How does a binder grip helices on which greasy leucine, methionine and tyrosine side chains lie among lysines, glutamine and serines? It must cover nonpolar surface without stranding polar groups away from water or a partner. That is the problem posed by this site on bacterial small ribosomal subunit protein bS20.

The target: MANTKSALKRAKIAERNRLRNKSYKSAVKTLMKKYFAAVDTYAANPTAEQKQEVLKHMSEAYSKIDKAVKRGVLHPNNGARKKSKLAQRLKANSQPAAAVQ

The starting nanobody: EVQLLESGGGEVQPGGSLRLSCAASGFNLIFGINSWYRQAPGKQREWVSTISVFEPPAYAESVKGRFTISRDNAKNTLYLQMSSLRAEDTAVYYCATRSYRRGLFLDGGGYDYWGQGTLVTVKP

The predicted pose of the binder on its target:
């Protein structure tokens, strides 16, 4: 196997992986932004229709984060942190009132 | 396959405390309505508490102020912190979940998945 042929194959694989990783990261970012927007709309007008929109975007973001982690695009700790951020945003809008003081 | 596994039951003196856990697999609890139910011997199963991402936690009147429901999203685990336990709290405790994909609304008969139960005995 020639050194030049092996080097070209490795370069082609590296470029394919770079584009795949960029695509996953971009999709995760986009889905998280759509979710945050859906949560903001729900907070302003809490209807059953808006609950469904929040759930839809949350599911899509969770799924893409999980796939990115499975593919090695995101470190598992990074994936967990992103999911925690999504959950915290919704929790802040539904927390019980603080104890009377 | 969705599985719900309760643990943390046992014997306790009146006024004591227990924490029940419900570890979920095959389903992410944050996408559901999650509840605790209990059934005393010879009685009908009764609702205890519910948590979801859209509503504050809710409790049966008989347990308000004594029980606290919570969910750990990272561990995918539902909890019931029980305090000031009384003899009438003796029961098998079940966790149950309903996927939001089957509907947004809480109902008493529509849970998709149930655990096997964990026994709580409050001694006289």
């Amino acid at each position: 196997m020639a050194n030049t042929k092996s080097a070209l194959k490795r370069a082609k694989i590296a470029e394919r992986n770079r584009l795949r990783n960029k695509s996953y990261k971009s999709a995760v970012k986009t889905l998280m932004k759509k979710y945050f927007a859906a949560v903001d709309t729900y907070a302003a007008n809490p209807t059953a229709e808006q609950k469904q929109e929040v759930l839809k975007h949350m599911s899509e973001a969770y799924s893409k984060i999980d796939k990115a982690v499975k593919r090695g695009v995101l470190h598992p700790n990074n994936g967990a942190r992103k999911k925690s951020k999504l959950a915290q945003r919704l929790k802040a809008n539904s927390q019980p009132a603080a104890a009377v003081q | 396959e969705v599985q719900l596994l309760e643990s943390g039951g046992g014997e306790v003196q009146p006024g004591g405390s227990l924490r029940l856990s419900c570890a979920a697999s095959g389903f992410n609890l944050i996408f559901g309505i999650n509840s605790w139910y209990r059934q005393a011997p010879g009685k009908q199963r009764e609702w205890v508490s519910t948590i979801s991402v859209f509503e504050p936690p809710a409790y049966a009147e008989s347990v308000k102020g004594r029980f606290t429901i919570s969910r750990d999203n990272a561990k995918n685990t539902l909890y019931l912190q029980m305090s000031s336990l009384r003899a009438e709290d003796t029961a098998v405790y079940y966790c149950a979940t309903r996927s939001y994909r089957r509907g947004l609304f809480l109902d008493g008969g529509g849970y998709d998945y149930w655990g096997q139960g964990t026994l709580v005995t409050v001694k006289p």

All structures and binding effects here are computed, not measured. Numbering runs sequentially along each chain, without an antibody scheme.

Initially, the binder's I30 and F31 in CDR1 rest against target M58 and Y62. In CDR2, V53 and F54 meet target L90, while E55 pairs with target K51. CDR3 contributes Y100 and L104.

## Trial 1

Q: Choose one label for S99D with Y100L, both in CDR3: beneficial, detrimental, or neutral?

A: Beneficial, by prediction, making this the current lead. Leucine keeps tyrosine's contact with target L55 and adds a backbone hydrogen bond to target Q52, perhaps because the loop settles differently. Position 99 makes no lasting contact either way, but may share the credit.

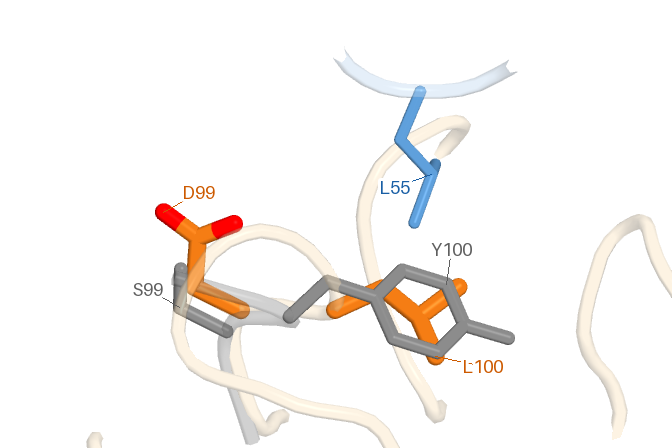
Y100L and S99D near target L55, with old side chains gray, new ones orange and target residues blue. Here and below, any dashes link polar atoms that lie close in one sampled model; the text goes by what most predictions agree on, which may be fewer bonds.

## Trial 2

Q: Would F54D, L100N and L104V help or hurt the interaction?

A: Hurt, and badly, in the model. No reliable bound arrangement emerges. Binder F54 normally nestles among target Y42, K51, V54, L55 and L90, while binder L100 covers L55. Charged or polar replacements plausibly suit these greasy surroundings poorly, though no single change can be blamed.

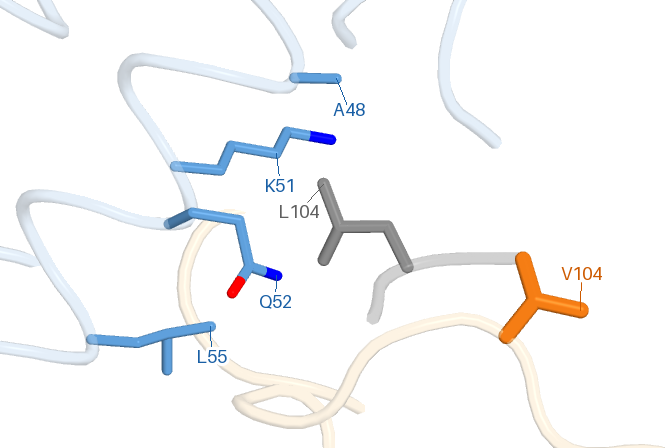
L104V overlaid on the earlier pose, near target A48, K51, Q52 and L55.

## Trial 3

Q: Any binding penalty from L104P and F105Y in CDR3?

A: None predicted, and no bonus either, so the current lead stays. Leucine lies against target A48 and K51, whereas proline only grazes target Q52. Neither ring at 105 engages steadily. The leucine's contacts look dispensable.

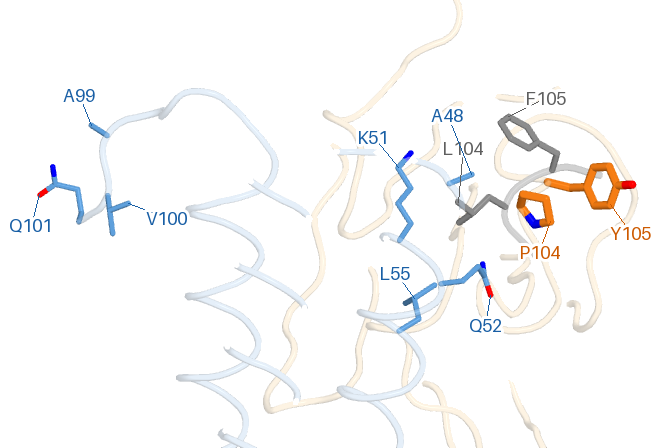
L104P and F105Y, with target residues including A48, K51, Q52 and L55.

## Trial 4

Q: Suppose we drop the variant with F31H, G103L and L104Y. Would we miss a better binder?

A: No; predicted binding declines steeply, and the nanobody cannot be placed with confidence. In the current lead, F31 covers target M58, S59 and Y62. Histidine may be too polar there, or the bulkier CDR3 residues may crowd the helix.

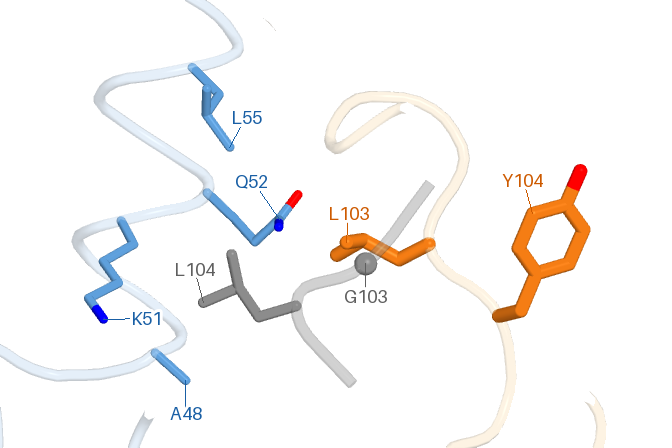
L104Y and G103L overlaid on the earlier pose, near target A48, K51, Q52 and L55.

## Trial 5

Q: Is F31N with L100F beneficial, detrimental, or neutral?

A: Strongly detrimental, as computed, with no dependable structure to inspect. Asparagine removes the ring covering target M58 and Y62. Position 100 has already accommodated an aromatic tyrosine beside target L55, so suspicion leans toward F31N.

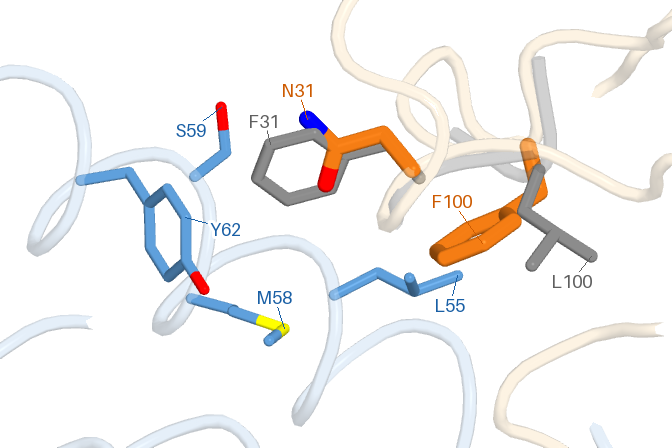
F31N and L100F overlaid on the earlier pose, near target L55, M58, S59 and Y62.

## Trial 6

Q: Would R102K, F105Y and L106S help or hurt?

A: Neither, really, by prediction, and they are not kept. These CDR3 positions have no stable hold on the target before or after. Binder V53 gains a backbone hydrogen bond to target S94, without evident benefit.

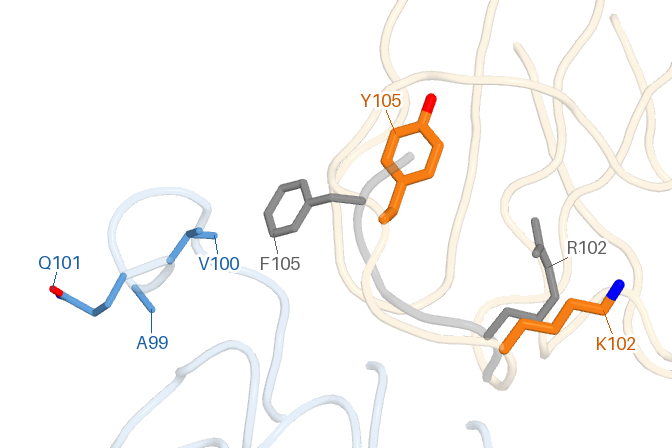
F105Y and R102K, with target A99, V100 and Q101.

## Trial 7

Q: Any binding penalty from F54I and L104I?

A: Yes, a large predicted penalty, and the binding geometry becomes uncertain. Both replacements are hydrophobic, so greasiness alone is not enough. Branched isoleucine may fit poorly where phenylalanine meets target Y42 and L90, though the change beside target A48 could also contribute.

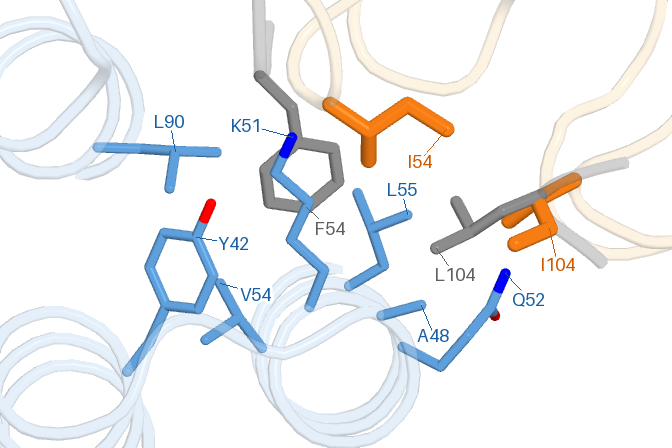
F54I and L104I, with target residues including Y42, A48, K51 and L90.

## Trial 8

Q: Would leaving F31N with R101Q off the panel mean missing a better binder?

A: No, drop it; modelled binding falls sharply, leaving no convincing complex. The changes remove both the CDR1 ring and the CDR3 arginine that hydrogen-bonds to target S59. Either loss could matter.

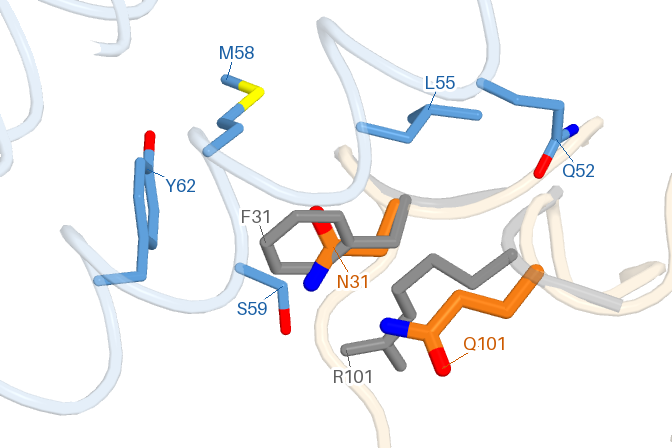
F31N and R101Q overlaid on the earlier pose, near target Q52, L55, M58, S59 and Y62.

## Trial 9

Q: Which label fits V53I with F105Y: beneficial, detrimental, or neutral?

A: Beneficial in the model, and both join the current lead. Isoleucine keeps valine's contact with target L90, while Y105 now brushes target K51. Binder R101 gains packing against target L55, and binder L100 loses its hydrogen bond. F105Y has appeared in neutral combinations, hinting that isoleucine's extra carbon matters more.

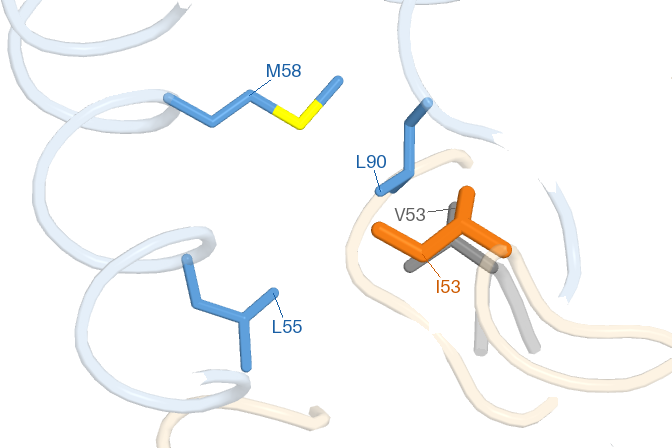
V53I beside target L55, M58 and L90.

## Trial 10

Q: Would R101Y and L106I help or hurt the interaction?

A: Hurt, severely, by prediction. No trustworthy placement remains. Binder L106 has no steady contact to lose, whereas R101 lies along target L55 and hydrogen-bonds to target S59. A rigid tyrosine probably cannot copy that double role.

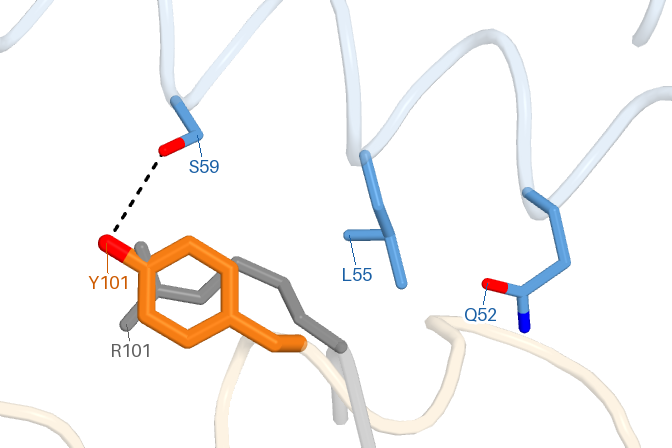
R101Y beside target Q52, L55 and S59.

## Trial 11

Q: Any binding penalty from S52E and A58K in CDR2, plus D107S in CDR3?

A: None; it's a predicted bonus, and all three enter the current lead. None of these positions touches the target steadily before or after, so the contacts leave this gain unexplained.

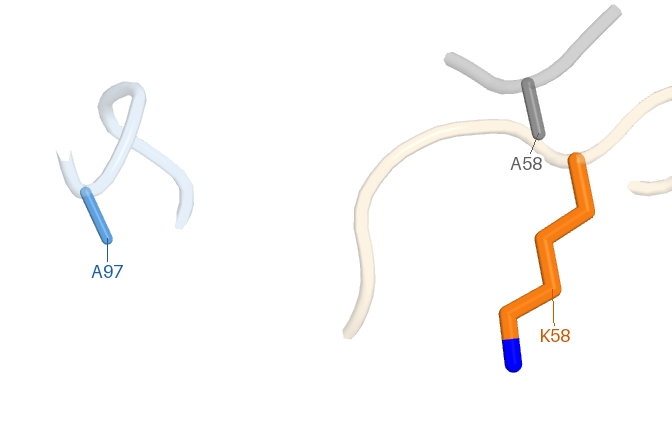
A58K, with target A97.

## Trial 12

Q: If we pass over F54I, R101S and G103L together, do we miss a better binder?

A: No; expected binding is far weaker. Isoleucine loses phenylalanine's contacts with target V54 and L55, and serine loses arginine's hydrogen bond to target S59. The nanobody shifts, and its I30 leaves target A87. New contacts, from binder L103 to target Q52 and binder E52 to target K51, apparently cannot compensate.

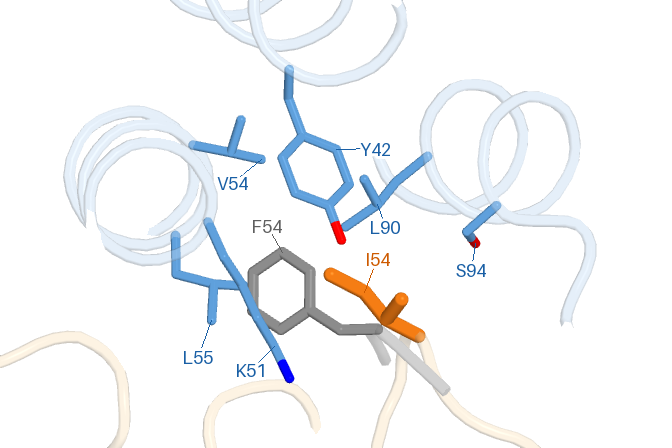
F54I among target Y42, K51, V54, L55, L90 and S94.

## Trial 13

Q: Choose one label for I33L, F54T and L104P: beneficial, detrimental, or neutral?

A: Beneficial, as computed, and this becomes the current lead. Threonine gives up target V54 and L55 but keeps Y42, K51 and L90, reaches S94 and hydrogen-bonds to K51. Binder L33 and P104 make no lasting contact.

Around them, binder E52 takes over the K51 salt bridge from E55, I53 reaches target K91, and R101 adds a backbone hydrogen bond to target Q52. Threonine's methyl and hydroxyl may suit this partly polar spot, although its effect is not isolated.

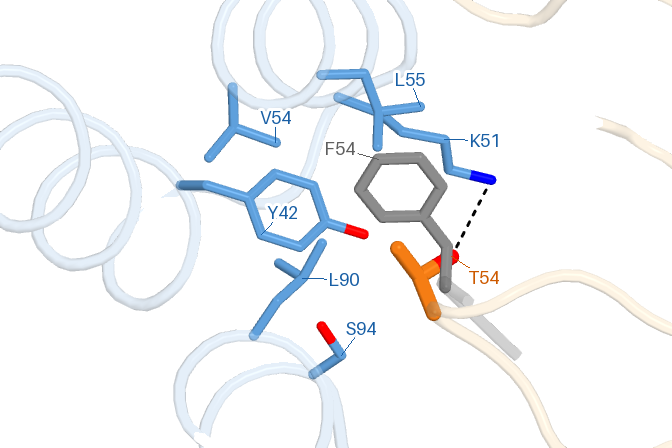
F54T among target Y42, K51, V54, L55, L90 and S94.

## Trial 14

Q: Would N28Q, F31Y and T54I help or hurt?

A: Hurt, greatly, in the model. Both changed CDR1 residues lose touch with target Y62, which N28 only skims to begin with. Isoleucine lacks threonine's hydroxyl and loses the hydrogen bond to target K51, along with the S94 contact. Either loop could be responsible.

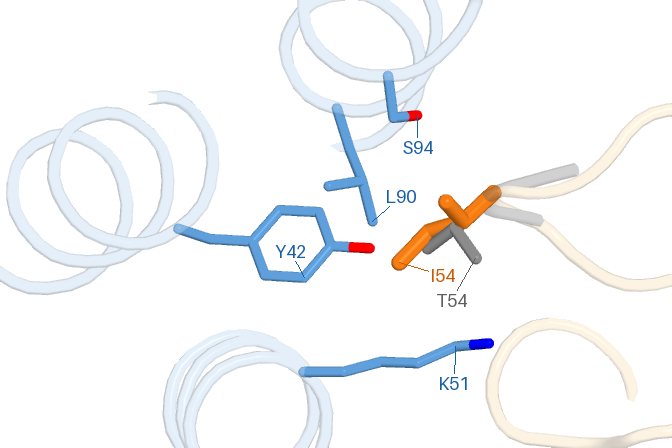
T54I beside target Y42, K51, L90 and S94.

## Trial 15

Q: Any binding penalty from shortening two CDR2 side chains, with E52D and I53V?

A: Yes, a predicted penalty. Aspartate preserves the salt bridge to target K51. Valine reaches only target L90, whereas isoleucine also meets A87 and K91, so reduced packing seems the likelier cause.

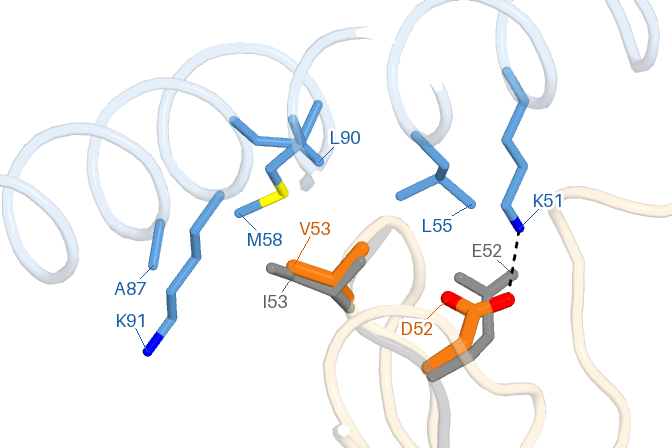
I53V and E52D, with target residues including K51, A87, L90 and K91.

## Trial 16

Q: Would dropping F31T with I53F cost us a better binder?

A: No; computed binding deteriorates drastically, with no credible docking. Threonine may cover too little of target M58 and Y62, and phenylalanine may overfill the space beside target A87, L90 and K91.

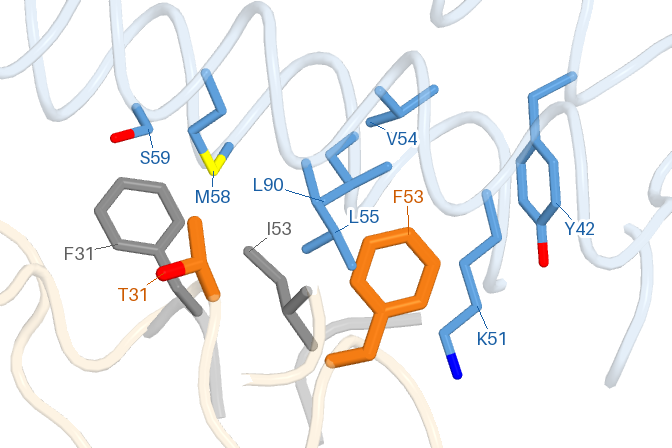
I53F and F31T, with target residues including Y42, L55, M58, S59 and L90.

## What the target wants

The best design comes from trial 13 and is predicted to bind far better than the start, with a confidently modelled interface. It carries I33L, S52E, V53I, F54T, A58K, S99D, Y100L, L104P, F105Y and D107S.

Its sequence: EVQLLESGGGEVQPGGSLRLSCAASGFNLIFGLNSWYRQAPGKQREWVSTIEITEPPKYAESVKGRFTISRDNAKNTLYLQMSSLRAEDTAVYYCATRDLRRGPYLSGGGYDYWGQGTLVTVKP

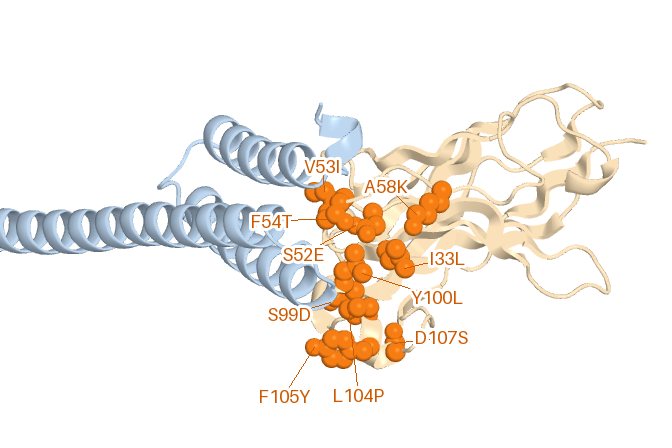
The whole final complex, target pale blue and binder pale orange, with side chains that differ from the start as orange spheres.

The predictions favor nonpolar cover from binder I30 and F31 over target M58 and Y62, from I53 against target A87, L90 and K91, and from L100 on target L55. They also favor well-placed polar partners: an acidic E52 and a small, hydroxyl-bearing T54 for target K51, and a long R101 that both packs along the helix and hydrogen-bonds to target S59. Binder positions 102 and 104 to 106 appear more forgiving.

Because the changes come in groups, the warnings are inferences. The predictions disfavor designs that replace F31 or R101, put isoleucine or aspartate at 54, or trade I53 for valine or phenylalanine.